The target is a DUF370 domain-containing protein from Bacillaceae.

Target sequence: MYIHIGEDHMVRASEIIAIIDKDSAVVPETGKSINLSKGSFKSVVITEKNVYLSPLASSTLKKRSYKGKQDY

Starting minibinder: SEKYVILAKVVVSILPKYFKSMRENGGIPPPGIYYIRLGGLLRLLKMLILVQEEEYKKAKSKKGRKEALYYKNQLIKNYKELKEIVENQ

Structure prediction before any mutation:
């Protein structure tokens, strides 16, 4: 199952480790995260390989990922 | 690589908040921090510890070595605490 996380970017639900509000994360200012927003981002998505900066709210992304799998 | 160093920094910034809430609020995580796969997080922490060990060995400055050691130690602390939570569920 794939989840849309912004800018037509899709990730497998099984790859998502965490979804975090922008205000709950400290993201380094280097350019090594994958920014999927044109300006400000609302959430941070952590997978085993990447940090994504998403224009979608963390609550929206949680709902999409929750439909695919239970938390464990 | 550089993406794994960024991952380590982001993870280290959020896990203390998560653990504090779990301890203080009866196992309820803080709002706005959603851990979907705790087993995946454990694997990520183990890998990030090894990355910081390599960054320590590769560092060409005292500052770089000190930074790598700091993140390695924080990741080890986070790994041990998370492992305990996962094993007691």
């Amino acid at each position: 199952m794939y989840i849309h996380i912004g800018e037509d970017h899709m990730v497998r639900a099984s790859e998502i480790i965490a979804i975090i509000d922008k205000d709950s994360a400290v993201v380094p200012e280097t350019g090594k995260s994958i920014n999927l927003s044109k300006g400000s981002f609302k959430s941070v998505v952590i997978t085993e390989k990447n940090v994504y900066l998403s224009p979608l709210a963390s609550s929206t992304l949680k709902k999409r990922s929750y439909k695919g799998k239970q938390d464990y | 690589s550089e993406k794994y160093v960024i991952l380590a920094k982001v993870v280290v910034s959020i896990l203390p908040k998560y653990f504090k809430s779990m301890r203080e609020n009866g196992g309820i995580p803080p709002p706005g921090i959603y851990y979907i796969r705790l087993g995946g997080l454990l694997r990520l922490l183990k890998m990030l510890i090894l990355v910081q060990e390599e960054e320590y060995k590769k560092a060409k400055s005292k500052k770089g070595r000190k930074e790598a050691l700091y993140y390695k130690n924080q990741l080890i602390k986070n790994y041990k605490e998370l492992k305990e939570i996962v094993e007691n569920q």

All structures and binding outcomes described here are computed predictions, not measurements.

The first variant is L38I, in the binder's second helix, where Leu38 has no steady contact with the target. The change is predicted to be neutral, so the starting design remains the baseline. Ile38 finds no partner either, and although contacts shift in the adjoining binder loop, a similar side chain outside the interface probably matters little.

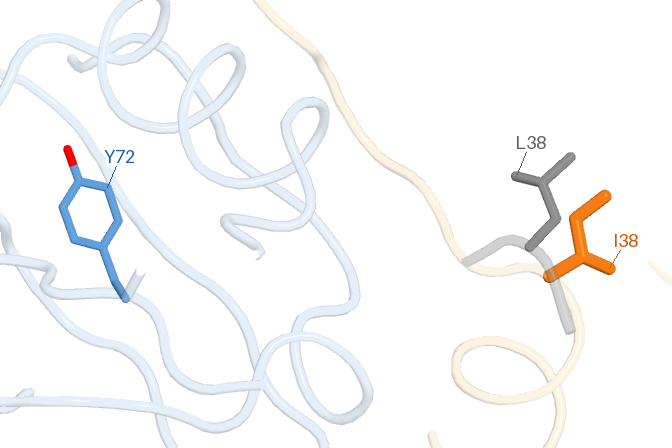
L38I near target Tyr72, with the old side chain gray, the new one orange and target residues blue. Here and below, any dashes link polar atoms that lie close in one sampled model; a bond that most other predictions lack is treated as absent in the text.

G32A adds a methyl group to the binder loop, where Gly32 makes a backbone hydrogen bond with target Asp21. The variant ranks about level with the baseline. Ala32 keeps the bond, which suggests that it does not depend on glycine's flexibility.

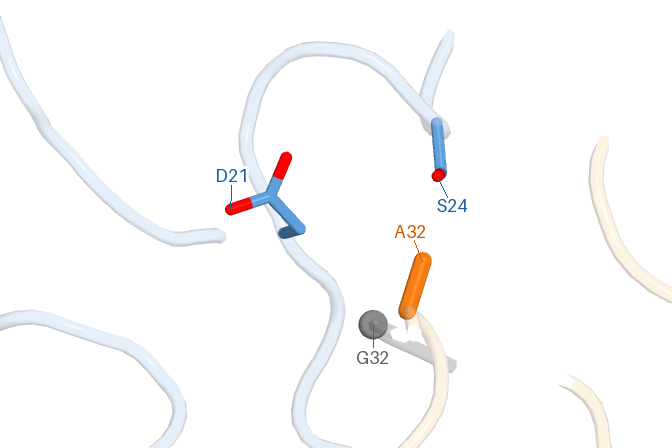
G32A with target Asp21 and Ser24.

L44F enlarges a second-helix residue that rests against target Ile17 and Glu48. It is predicted to be deleterious. The binder can no longer be placed on the target with confidence, so the new contacts are unknown. A rigid ring may not fit the space that leucine fills.

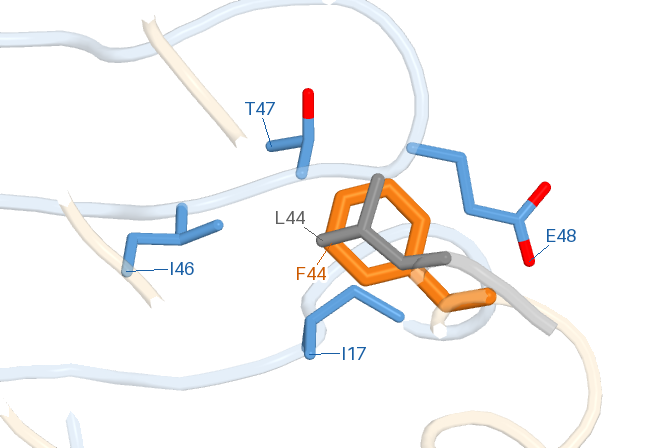
L44F with target Ile17, Ile46, Thr47 and Glu48.

In the binder's first helix, K9Y replaces a lysine lying against target Pro28. The predicted effect is neutral. Tyr9 touches both Pro28 and Val26 of the target, but binder Ser13 loses its hydrogen bond to Val26 and binder Ile14 leaves target Ala25. The gains and losses may cancel.

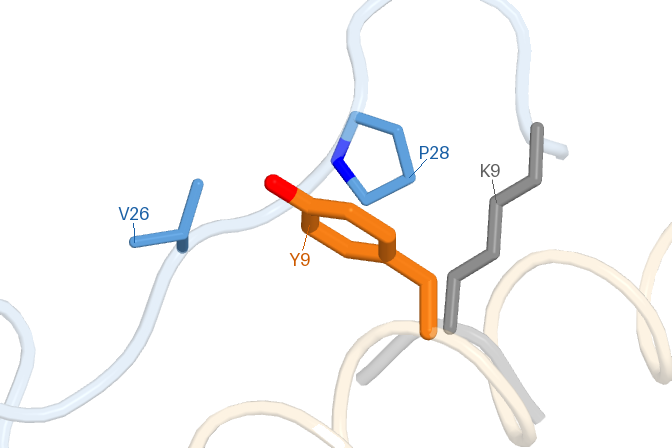
K9Y beside target Val26 and Pro28.

I14H puts a polar ring where the first helix meets target Ile20 and Ala25. The ranking is essentially unchanged. His14 keeps both contacts and hydrogen-bonds to the target backbone at Ser24 and Val26. Binder Lys9, Val10 and Ser13 all give up interactions, which plausibly offsets the new bonds.

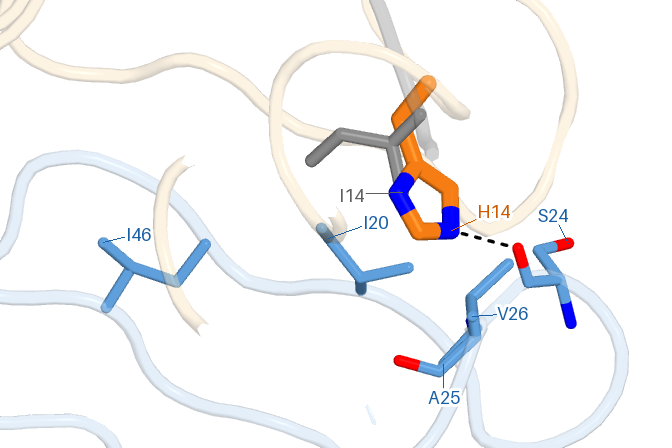
I14H among target Ile20, Ser24, Ala25 and Val26.

V11W enlarges a first-helix valine that only grazes target Ile46. This change is predicted to be neutral. Trp11 reaches target Ile17, Ala18 and Ile46, while binder Val10 loses Ile46 and binder Lys9 loses target Pro28. The indole seems to redistribute hydrophobic packing more than add to it.

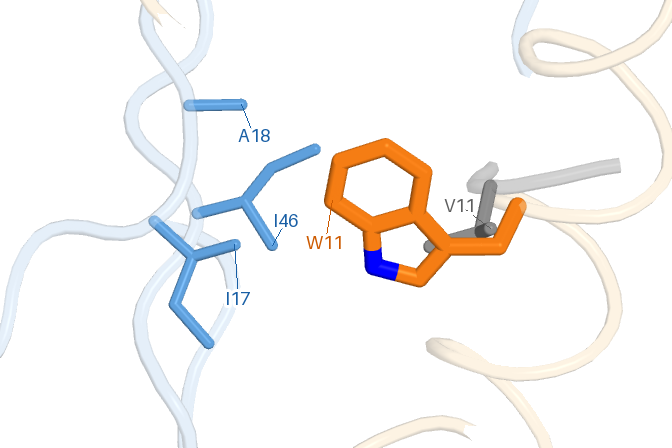
V11W with target Ile17, Ala18 and Ile46.

R37P alters the binder loop at Arg37, which touches target Ser14, hydrogen-bonds to its backbone and pairs backbone to backbone with target Ile17. The variant ranks worse, and no reliable bound arrangement emerges. Proline lacks an amide hydrogen and restricts the chain, either of which could disturb the loop's fit along the target strand.

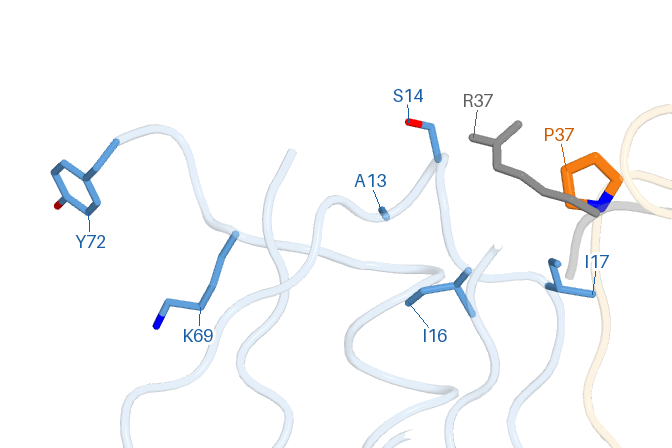
R37P with target Ser14, Ile16, Ile17 and Lys69.

Y34W exchanges aromatic rings in the loop. Binder Tyr34 makes a backbone hydrogen bond with target Ile19 and lies against target Ile19, Ser58 and Lys62. The prediction is neutral. Trp34 retains everything except the Ser58 contact, so the two rings appear to do much the same job.

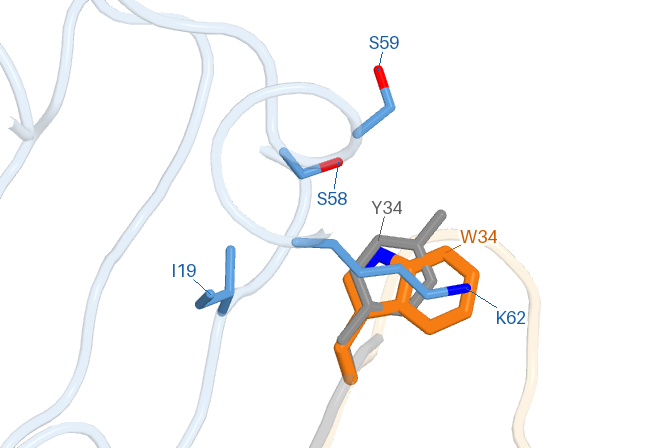
Y34W with target Ile19, Ser58 and Lys62.

R37I places a branched hydrophobic residue at the loop position that bonds to target Ser14 and Ile17. Against the baseline, still the starting design, it is predicted to be deleterious. The modelled complex is too uncertain to give contacts. Losing arginine's bond to Ser14 might matter in this background, but that is only a guess.

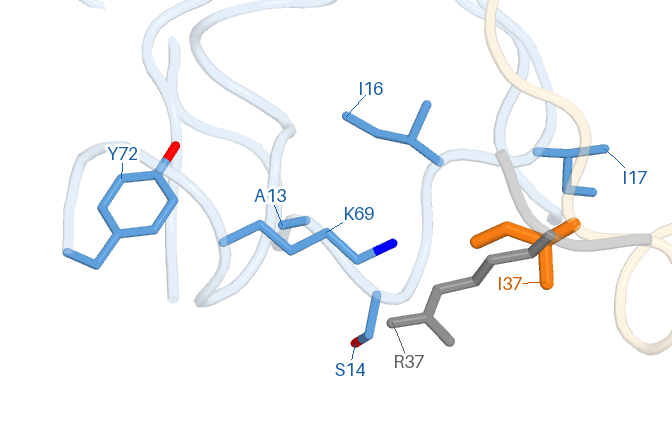
R37I with target Ala13, Ser14, Ile16 and Ile17.

L7M changes a first-helix leucine that sits against target Ile46, Lys49, Asn50 and Val51. The variant ranks better and becomes the baseline. Met7 keeps all of these but Lys49, whose backbone now accepts a hydrogen bond from binder Lys3, and binder Val10 reaches target Val27. The flexible, unbranched side chain probably lets the helix settle more comfortably on this largely hydrophobic surface.

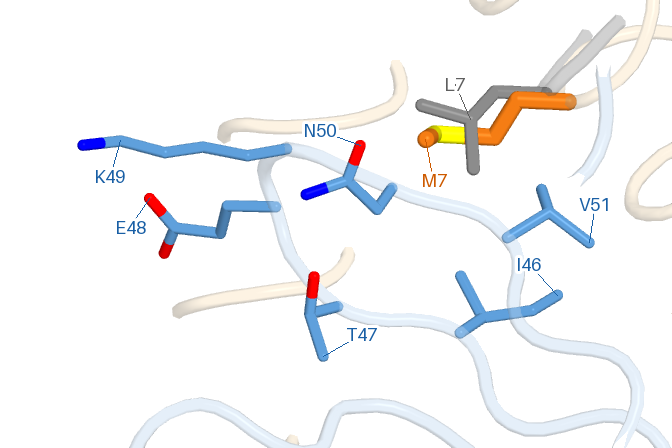
L7M with target Ile46, Lys49, Asn50 and Val51.

With Met7 in place, E2D shortens the acidic residue that touches target Lys32 near the start of the first helix. It is predicted to be neutral. Asp2 hardly reaches the lysine, suggesting that this contact contributes little.

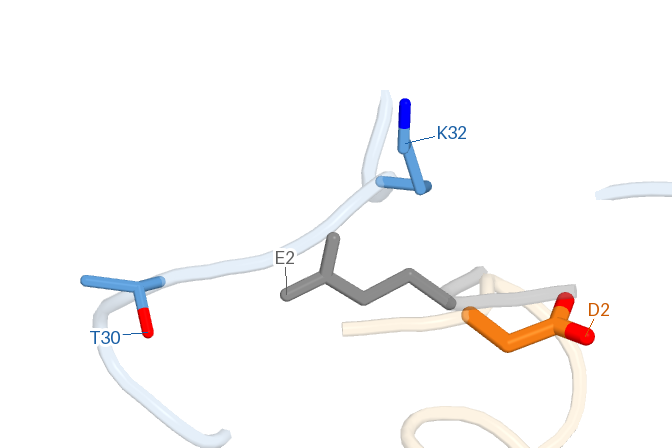
E2D near target Thr30 and Lys32.

R37W replaces the loop arginine, which in this baseline bonds to target Ser14 and Ile17, touches Ile16 and lies near the like charge of target Lys69. The variant ranks about the same. Trp37 loses the hydrogen bonds and leans on Ile17. That packing, along with relief from charge repulsion, may make up the difference.

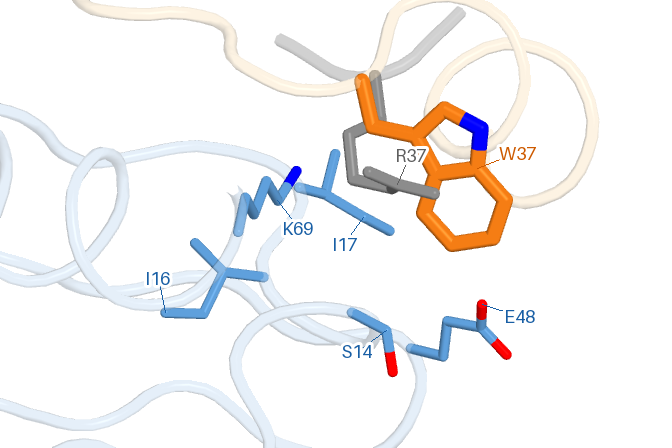
R37W with target Ser14, Ile16, Ile17 and Lys69.

E2A removes the charge from binder Glu2, the neighbour of target Lys32. A neutral effect is predicted. Ala2 still touches the lysine, and taken with E2D this implies that the position needs neither length nor negative charge.

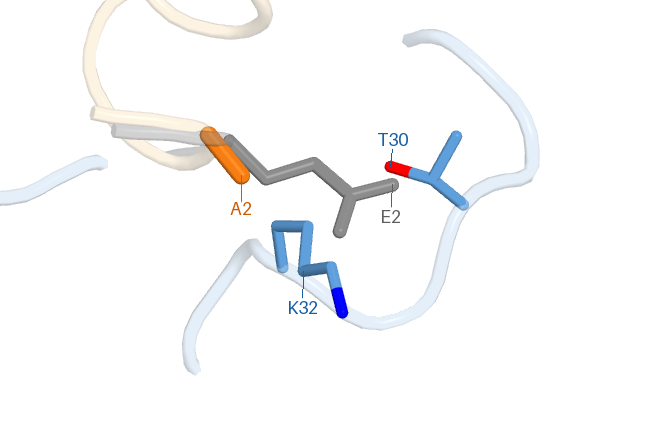
E2A near target Thr30 and Lys32.

I36R introduces a positive charge where the binder loop touches target Ala18 and pairs with the backbone of target Ile17. The result is predicted to be deleterious. Arg36 keeps the pairing and adds hydrogen bonds to the target backbone at Ala13 and Ser65. Binder Arg37, however, gives up its Ser14 packing and Ile17 bond for a salt bridge with target Glu48. This rearrangement, or the cost of a charge among hydrophobic residues, may outweigh the added bonds.

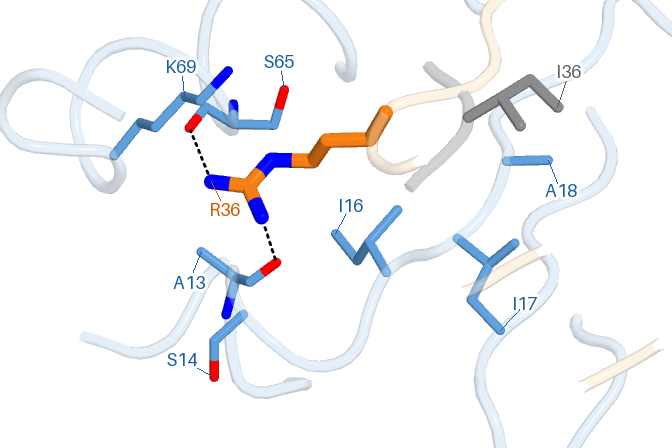
I36R with target Ala13, Ile16, Ile17, Ala18 and Ser65.

I6T puts a smaller, polar residue in the first helix, where Ile6 contacts target Pro28 and Lys32. The change is predicted to be beneficial and joins L7M in the baseline. Thr6 keeps both contacts, adds target Gly31 and hydrogen-bonds to the backbone of Lys32. Threonine likely suits this target loop because it retains a branched shape while offering a hydroxyl to the exposed backbone.

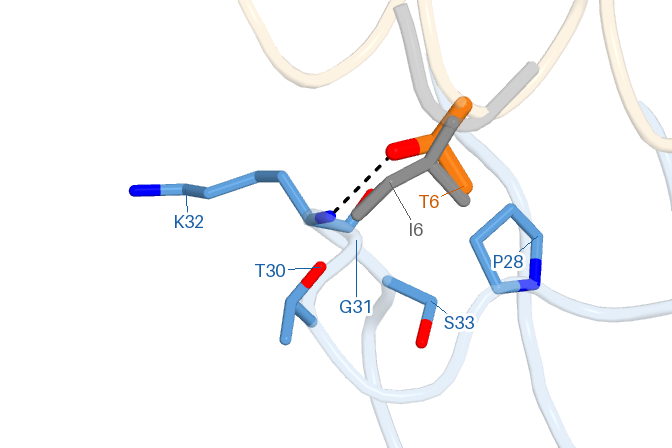
I6T with target Pro28, Gly31 and Lys32.

I36F brings an aromatic ring to the binder loop, where the only steady interaction of Ile36 is now its backbone bond with target Ile17. The variant ranks alongside the baseline. Phe36 loses that bond but rests on target Ala18, perhaps an even trade. The site seems to accept hydrophobic bulk more readily than arginine.

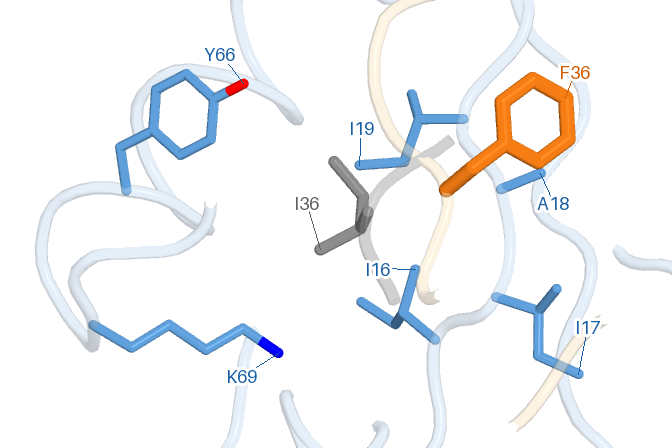
I36F with target Ile16, Ile17, Ala18 and Ile19.

Y34D substitutes a short acidic residue for the loop tyrosine, which touches target Ser58 and Lys62 and bonds to the backbone of target Ile19. The variant ranks far better, and the change is carried forward with I6T+L7M. Asp34 forms a salt bridge with Lys62. Binder Tyr35 now lies against target Lys62 and Tyr66, and binder Arg37 bonds to the backbone of target Ile16. Charge pairing, which neither tyrosine nor tryptophan can offer, is the likely cause, perhaps helped by room for Tyr35 to approach the target helix.

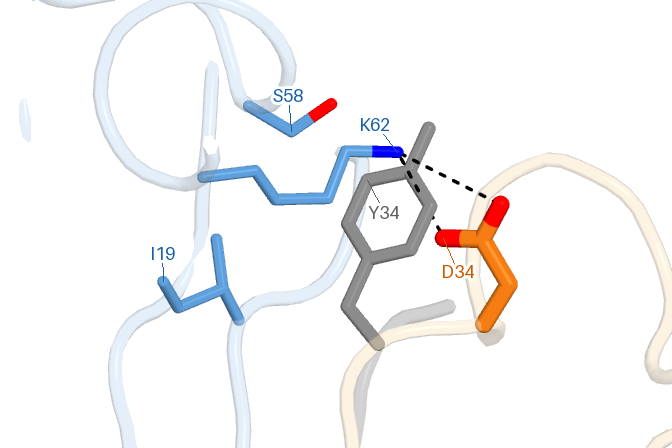
Y34D with target Ile19, Ser58 and Lys62.

V10Y enlarges the first-helix valine that contacts target Val27. It is predicted to be deleterious. Tyr10 spreads across target Ala25, Val27, Pro28, Val44 and Val51, while binder Thr6 loses Pro28. Despite its wider reach, the ring may wedge the helix out of position or bury its hydroxyl without a partner.

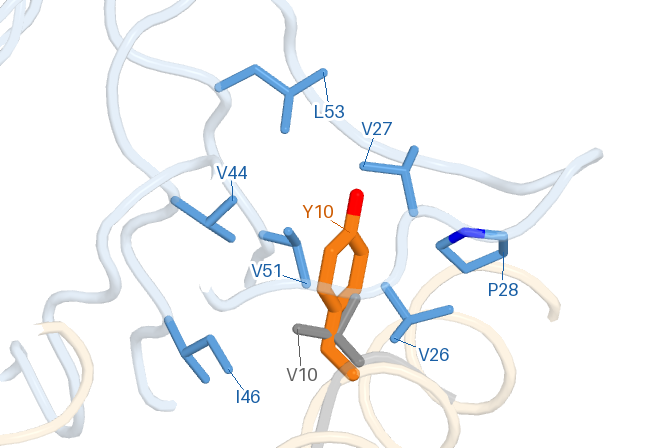
V10Y with target Val27, Pro28, Val44 and Val51.

R37I is now made on the I6T+L7M+Y34D baseline, where Arg37 bonds to the backbones of target Ile16 and Ile17, rests on Ile17 and sits near target Lys69. Here the change is predicted to be neutral, and the baseline keeps arginine. Ile37 preserves both the backbone bond and the packing with Ile17. Since the same change ranks worse in the starting design, the intervening changes probably make the interface less reliant on this side chain, though no variant shows which is responsible.

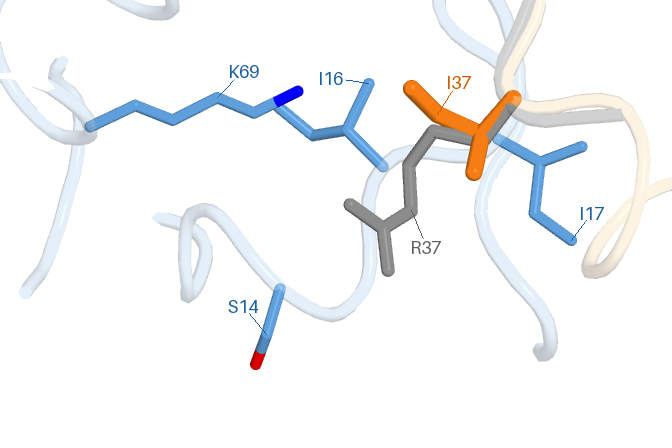
R37I with target Ser14, Ile16, Ile17 and Lys69.

The best design overall is I6T+L7M+Y34D, which ranks far better than the start and has a confidently predicted interface.

Final sequence: SEKYVTMAKVVVSILPKYFKSMRENGGIPPPGIDYIRLGGLLRLLKMLILVQEEEYKKAKSKKGRKEALYYKNQLIKNYKELKEIVENQ

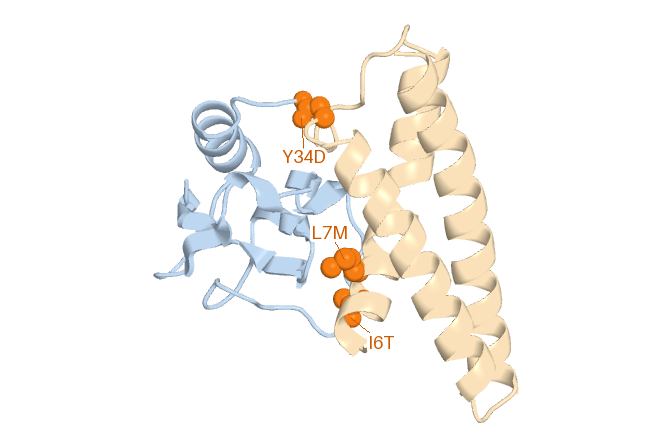
The whole final complex, with the target pale blue, the binder pale orange and the side chains of I6T+L7M+Y34D as orange spheres.

The predictions favor a binder that holds this target with its first helix and an extended loop, supported by its second helix. In the loop, the largest gain comes from aspartate at position 34, opposite target Lys62. Beside it, binder Tyr35 covers target Ile19, Lys62, Ser65 and Tyr66, while the backbones of binder residues 32, 35 and 37 pair with target Asp21, Ile19 and Ile17. Position 36 does better with a hydrophobic side chain than with arginine. Position 37 depends on its background: nothing tried outranks arginine, although tryptophan and isoleucine each match it in an improved baseline.

In the first helix, the favored residues are a small hydrogen-bonding threonine at 6 for the backbone of target Lys32, a flexible hydrophobic methionine at 7 for target Ile46 and Val51, and a compact valine at 10 for target Val27. In the second helix, binder Leu41 and Leu44 provide aliphatic packing against target Ile17. Binder positions 2, 9, 11, 14, 32 and 38 tolerate the changes tried without benefit.

The predictions argue against tyrosine at 10, phenylalanine at 44, arginine at 36 and proline at 37. They also caution against choosing a side chain for its extra contacts alone, since those often come at the expense of its neighbours.